# Side-chain changes in a minibinder against an archaeal GYD domain protein

A site built from a β-strand beside a helix poses two chemical problems at once. The strand's backbone offers hydrogen bonds that demand precise geometry, while the surrounding side chains mix nonpolar surface with polar groups that are costly to remove from water. The target here, a GYD domain-containing protein from Archaea, presents such a site to an 84-residue minibinder.

Target sequence: MKCETQTQNVGIYGIYGTHTTEACPLFNEENRKLLLEVASTFENDASKKGIKVISMYHSGLEHTFEWIVEAPGAHAIQDLMVQTKVAKFNSTKIVPLRTTQDVVEYCQSIE

Starting binder sequence: MIVKLLFNVSEKALKDFKRFLKKVKKELNVDVEIEKVGKNKYYVTFIKDEEDEDLRYNIIDMAAEYGYSLLIKDGKLIIEREHV

All structures and binding outcomes below are computed, and none is measured.

In the starting design, the binder's strand 4 pairs with a target strand, binder L70 and I72 making backbone hydrogen bonds to target I94 and T92, respectively. The binder's helix 2 lies against target G73, A74 and H75. Each mutant is made from the running best, which is initially this design, and every change is in the binder.

Mutant 1. The changes are Y to K at position 57, in helix 2, and S to T at position 69, in strand 4. Y57 rests on target H75 and hydrogen-bonds to D79, while S69 touches target K93 and V95. Predicted binding is enhanced by the pair, which becomes the running best. K57 still meets H75, and T69 meets K93. The bond to D79 disappears, as do binder D61's packing and side-chain bond with H75 and binder E80's salt bridge to K93. These losses do not explain the gain. Threonine's preference for strands may help, but neither change is tested alone.

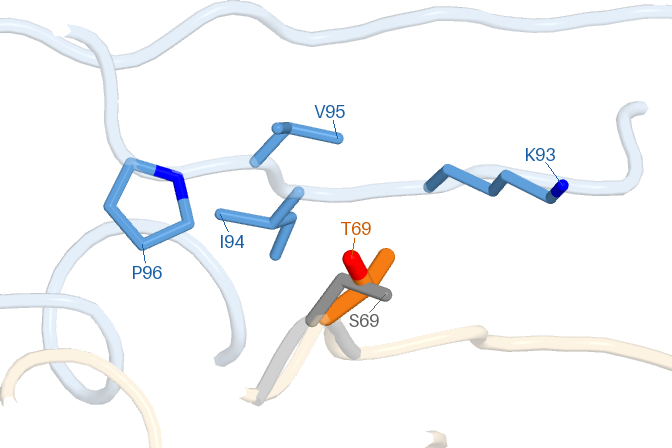
S to T at position 69 beside target K93, I94, V95 and P96, with the old side chain gray, the new one orange and target residues blue. Dashes in these pictures mark polar contacts in a single prediction; the description keeps to bonds found in a majority of the models.

Mutant 2. I to P at position 60, in helix 2, accompanies L to G at position 77, in strand 5. I60 lies against target A74 and H75, and L77 grazes target Q78. The combination is predicted to reduce affinity greatly and is discarded. No reliable binding arrangement emerges. Proline probably disrupts the helix and glycine may loosen the strand, so either could be responsible.

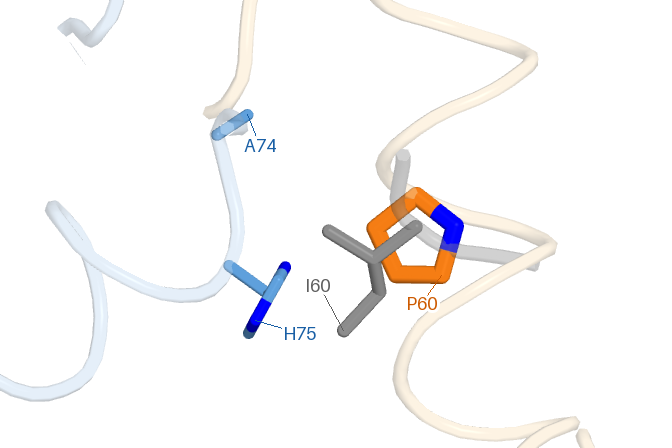
I to P at position 60, with target A74 and H75.

Mutant 3. The change is L to F at position 70, in strand 4, where leucine contacts target A74 and I94 and pairs with the I94 backbone. The modelled interaction benefits, and F70 is carried forward. Phenylalanine keeps the same partners, and its larger ring plausibly fills the nonpolar space between them more completely. Nearby, binder R56 gains a hydrogen bond to target Q78 and binder L77 settles against that residue, while binder T69 loses its packing with target K93.

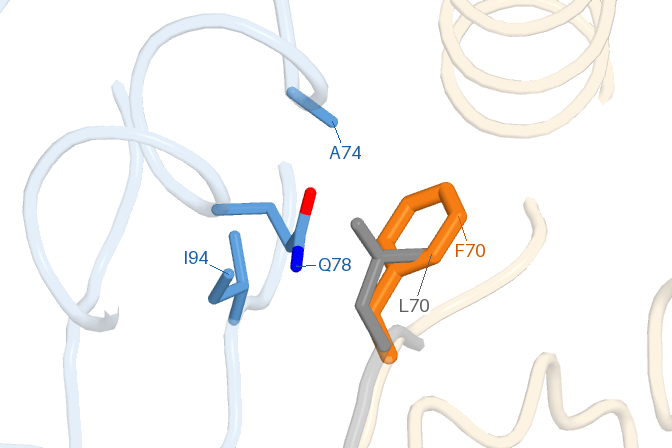
L to F at position 70, with target A74, Q78 and I94.

Mutant 4. D to H at position 61 replaces a helix 2 residue that touches target G73 and hydrogen-bonds to the backbone of A74 and H75. Computed binding comes out far weaker than for the running best, so D61 stays. The mutant cannot be placed on the target with confidence. A small carboxylate suits the exposed backbone NH groups at the start of a helix, and the bulkier, mostly neutral histidine probably cannot cap them in the same way.

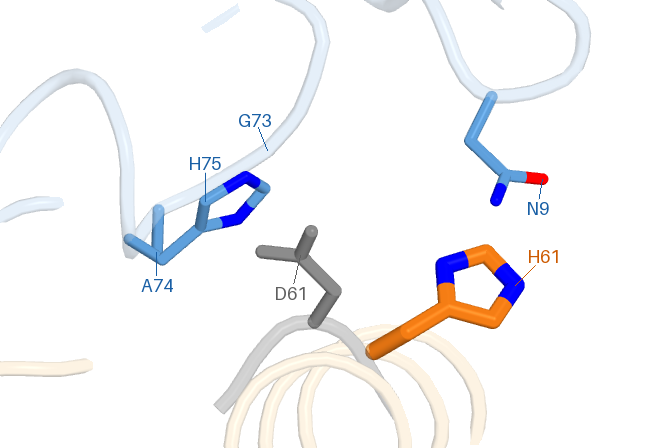
D to H at position 61, with target N9, G73, A74 and H75.

Mutant 5. D to V at position 52 alters a loop residue with no lasting target contact. Predicted binding stays about where it was, and the change is not kept. Valine finds no steady partner either, which suggests that this position lies outside the interface.

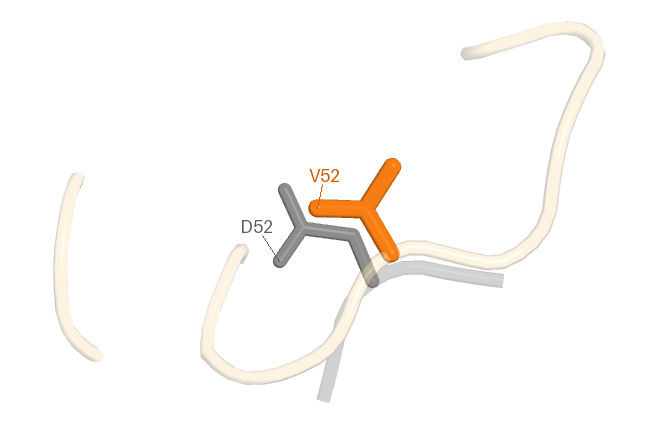
D to V at position 52, with no target residue near enough to draw.

Mutant 6. K to F at position 57 replaces the helix 2 lysine resting on target H75. One would expect this variant to bind far more weakly than the running best, and K57 is retained. No trustworthy complex is predicted. Ring size alone seems an unlikely cause, since the starting design accommodates tyrosine. The position may instead need a polar tip, which lysine and tyrosine have and phenylalanine lacks.

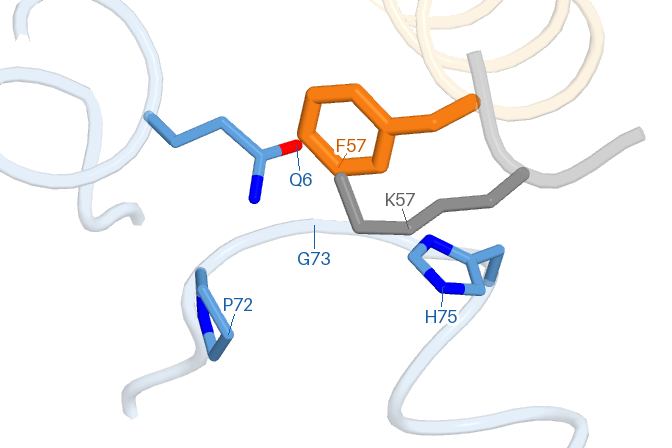
K to F at position 57, with target Q6, P72, G73 and H75.

Mutant 7. Here K to Q at position 73 is examined, in strand 4, where lysine only brushes target S91. Predicted binding is essentially unaffected, and the running best stands. Glutamine forms a hydrogen bond to S91, while binder L77 loses its packing against target Q78. The two effects may cancel, or the new bond may be worth little more than the bonds to water that it replaces.

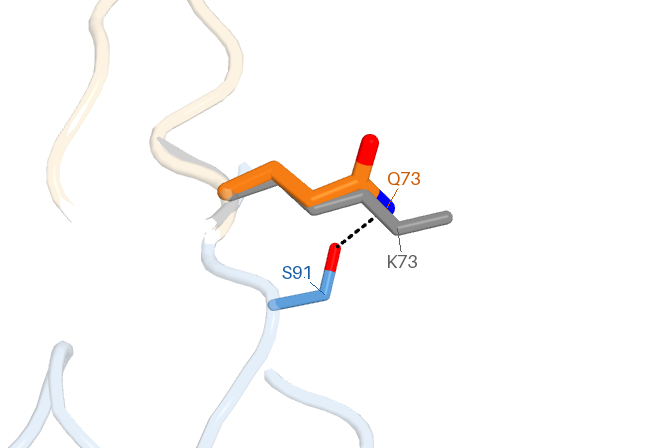
K to Q at position 73, with target S91.

Mutant 8. R to K at position 56, in helix 2, comes with L to N at position 71, in strand 4. R56 hydrogen-bonds to target Q78, and L71 skims target S91, T92 and K93. The pair is computed to reduce affinity and is dropped. K56 holds no steady contact, while N71 lies against K93. The shorter lysine may fail to reach Q78, and asparagine is a poor strand former, but their contributions cannot be separated.

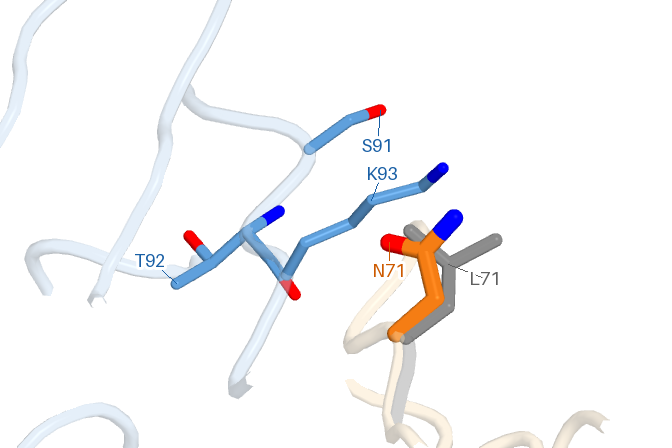
L to N at position 71, with target S91, T92 and K93.

Mutant 9. Two strand 4 neighbours change, F to V at position 70 and L to R at position 71. F70 sits against target A74 and I94, while L71 lightly touches target S91 through K93. The predicted interaction suffers badly, and neither change is kept. V70 retains the backbone bond and packing with I94 but no longer reaches A74, and R71 presses a positive charge against K93. Poorer filling and repulsion probably outweigh the new contacts of binder T69 and K73 with target K93 and S91.

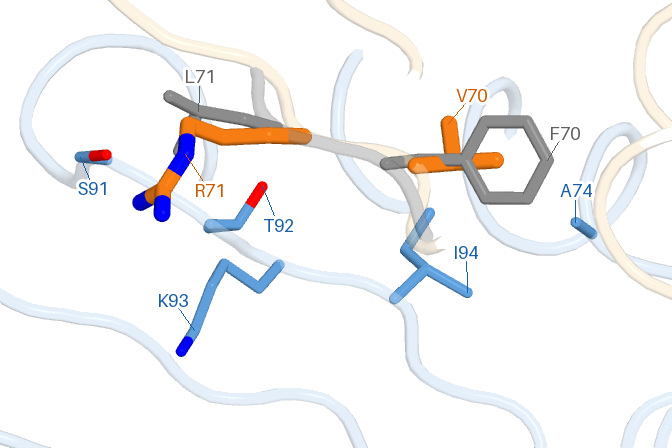
F to V at position 70 and L to R at position 71, with target A74 and S91 through I94.

Mutant 10. The changes are R to Y at position 56, I to V at position 72 in strand 4, and E to R at position 80 in strand 5. R56 bonds to target Q78, I72 contacts target Q78 and A87, and E80 just reaches target K93. Modelled binding comes out weaker than for the running best, which remains in place. Y56 keeps the Q78 bond and packs against target H75 and Q78, and binder L71 and K73 add contacts around target S91. However, V72 loses its side-chain packing while still bonding to target T92, and R80 brings like charge near K93. Either could account for the decline.

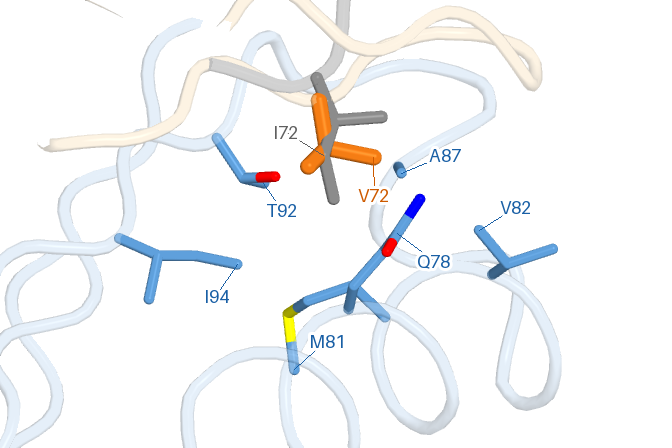
I to V at position 72, with target Q78, M81, V82, A87, T92 and I94.

Mutant 11. K to H at position 57 again replaces the lysine lying on target H75. Predicted binding gets worse, so lysine stays. Histidine keeps that contact and hydrogen-bonds to target D79, while binder D61 regains its packing and side-chain bond with H75. This resembles the starting arrangement with tyrosine. The added contacts do not explain the loss, though they may fail to repay the cost of shedding water.

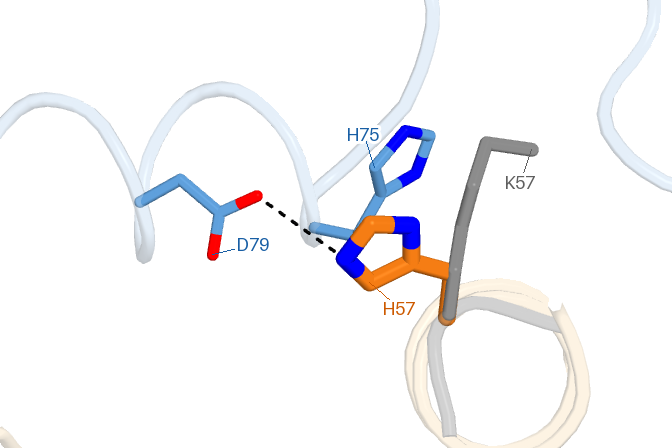
K to H at position 57, with target H75 and D79.

Mutant 12. I to S at position 60 is combined with L to R at position 77. I60 covers target A74 and H75 from helix 2, and L77 meets target Q78 from strand 5. One would expect much weaker binding from this variant, and it is set aside. Its placement on the target is too uncertain to assign contacts. Both changes put polar groups where hydrocarbon was packed, which probably undermines the interface or the binder's own core.

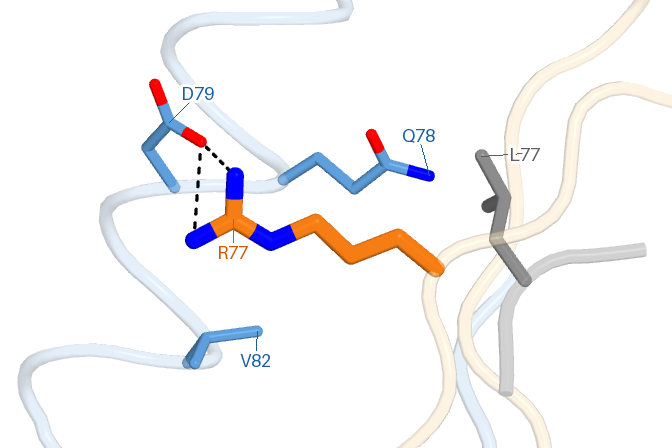
L to R at position 77, with target Q78, D79 and V82.

Mutant 13. Here K to I at position 57 and L to V at position 71 are examined. K57 contacts target H75, while L71 grazes target S91 through K93. Predicted binding is sharply diminished, and the running best is unchanged. No dependable complex results. Isoleucine is β-branched and nonpolar, so the result fits the suggestion that helical position 57 needs a polar tip, although V71 may share the responsibility.

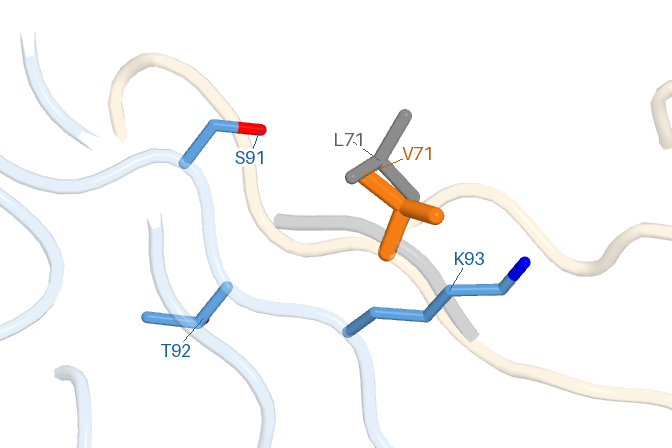
L to V at position 71, with target S91, T92 and K93.

Mutant 14. K to E at position 12, in helix 1, accompanies F to I at position 70. K12 has no persistent target contact, whereas F70 spans target A74 and I94. The pair is predicted to lower affinity and is not adopted. E12 stays off the interface. I70 keeps the backbone bond and packing with I94 but loses A74, as valine does. Binder R56 also releases target Q78, although binder T69 and K73 gain contacts with target K93 and S91. Loss of the ring is the likelier cause, but an effect of E12 cannot be excluded.

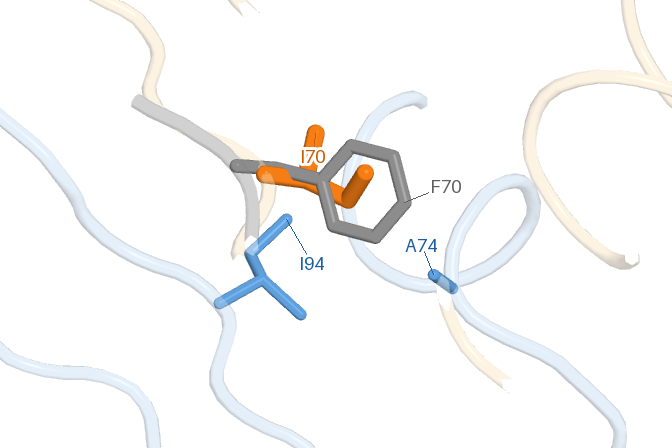
F to I at position 70, with target A74 and I94.

Mutant 15. The changes are A to E at position 64, in helix 2, with F to R at position 70 and L to I at position 71. A64 lightly touches target Y13, A74 and P96, F70 rests on target A74 and I94, and L71 skims the target strand. The computed interaction suffers greatly, and all three are dropped. The binder shifts on the target. E64 makes only marginal contact, I71 meets target K93, and R70 keeps the old partners while hydrogen-bonding to target H75 and Q78. Despite other added contacts, binder R56, I60 and D61 lose their holds on target Q78, A74 and G73, respectively. Placing charge in a nonpolar space plausibly displaces helix 2.

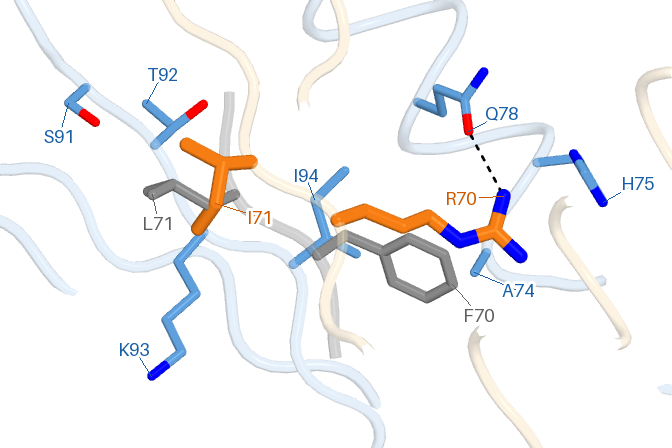
F to R at position 70 and L to I at position 71, with target A74, H75, Q78 and S91 through I94.

Mutant 16. K to Y at position 57 is paired with I to P at position 60. Both old residues touch target H75, and I60 also touches A74. Predicted binding comes out far weaker than for the running best, which is retained. No convincing bound structure is found. Because tyrosine is tolerated in the starting design and proline also appears in mutant 2, a proline-distorted helix 2 is the likeliest explanation.

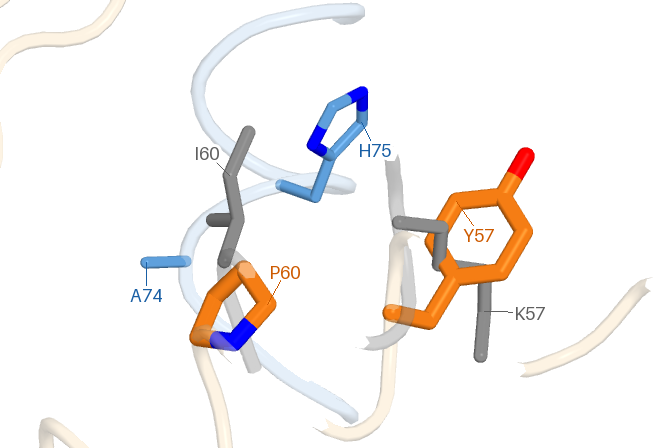
K to Y at position 57 and I to P at position 60, with target A74 and H75.

Mutant 17. T to D at position 69 replaces a strand 4 residue that, in the running best, lies against target V95. Modelled binding gets worse, and T69 stays. Aspartate keeps the V95 contact and adds packing and a salt bridge with target K93, so the contacts alone do not explain the result. Aspartate favors strands less than serine or threonine does, and a surface salt bridge may not offset that cost.

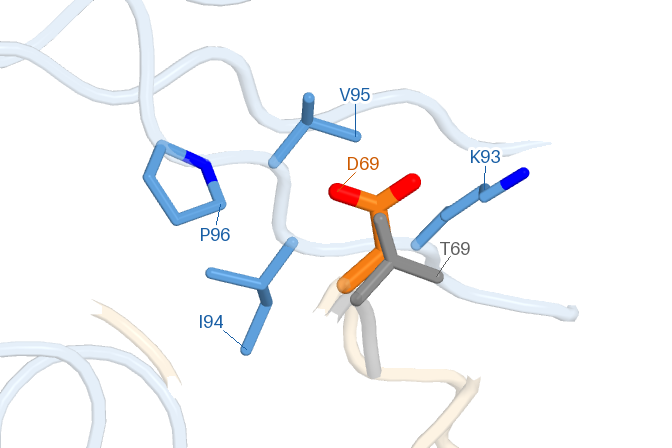
T to D at position 69, with target K93, I94, V95 and P96.

Mutant 18. The changes are R to N at position 56, I to Y at position 72 and L to W at position 77. All three old residues meet target Q78, R56 through a hydrogen bond, and I72 also touches target A87. One would expect this variant to bind more tightly, and it becomes the running best. N56 hydrogen-bonds to target H75. Y72 keeps the backbone bond to target T92 and contacts V82 and A87, while W77 spreads over target Q78, V82 and I94. Binder T69 also regains target K93. The larger rings probably cover more nonpolar surface, although no single change can be credited.

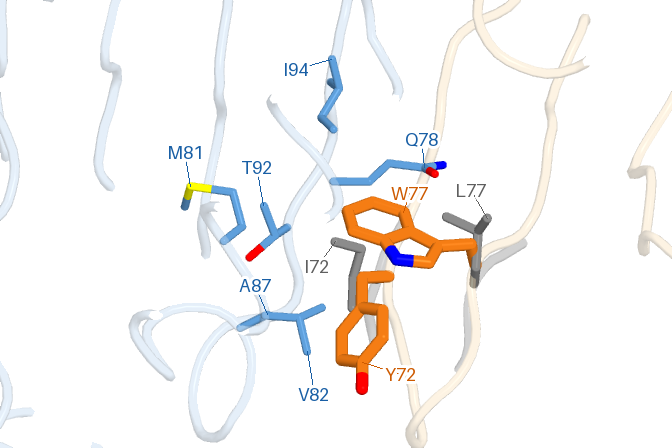
I to Y at position 72 and L to W at position 77, with target Q78, M81, V82, A87, T92 and I94.

Mutant 18 is the best design overall. It differs from the start by carrying N56, K57, T69, F70, Y72 and W77. Its interface is modelled with confidence, and its predicted binding is far better than that of the starting design.

Final binder sequence: MIVKLLFNVSEKALKDFKRFLKKVKKELNVDVEIEKVGKNKYYVTFIKDEEDEDLNKNIIDMAAEYGYTFLYKDGKWIIEREHV

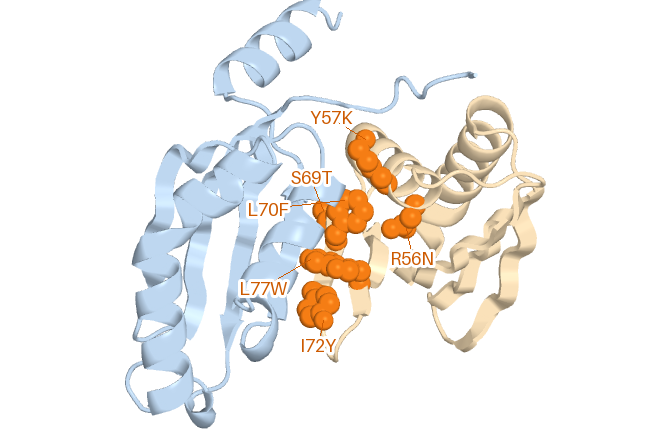
The whole final complex, with the target pale blue, the binder pale orange and the side chains that differ from the start as orange spheres.

Against this target, the predictions favor a binder strand whose positions 70 and 72 pair with the backbone of target I94 and T92, with large side chains filling the space toward the target helix. The clearest case is phenylalanine at position 70, which reaches both A74 and I94. Tyrosine at 72 and tryptophan at 77 extend the packing to target V82 and are favored as a group with asparagine at 56. In the binder's helix 2, the preferred residues are aspartate at 61 to cap the target helix, nonpolar isoleucine at 60 against target A74 and H75, and lysine at 57. At position 69, threonine is preferred to aspartate.

The predictions disfavor histidine at 61 or 57 and wholly nonpolar side chains at 57. On the less direct evidence of combined changes, they also argue against proline or serine at 60, smaller or charged residues at 70, glycine or arginine at 77, and positive charge at 71 or 80 beside target K93. An extra hydrogen bond or salt bridge does not by itself improve predicted binding, and the favored designs combine fuller nonpolar packing with intact bonds to the target's backbone.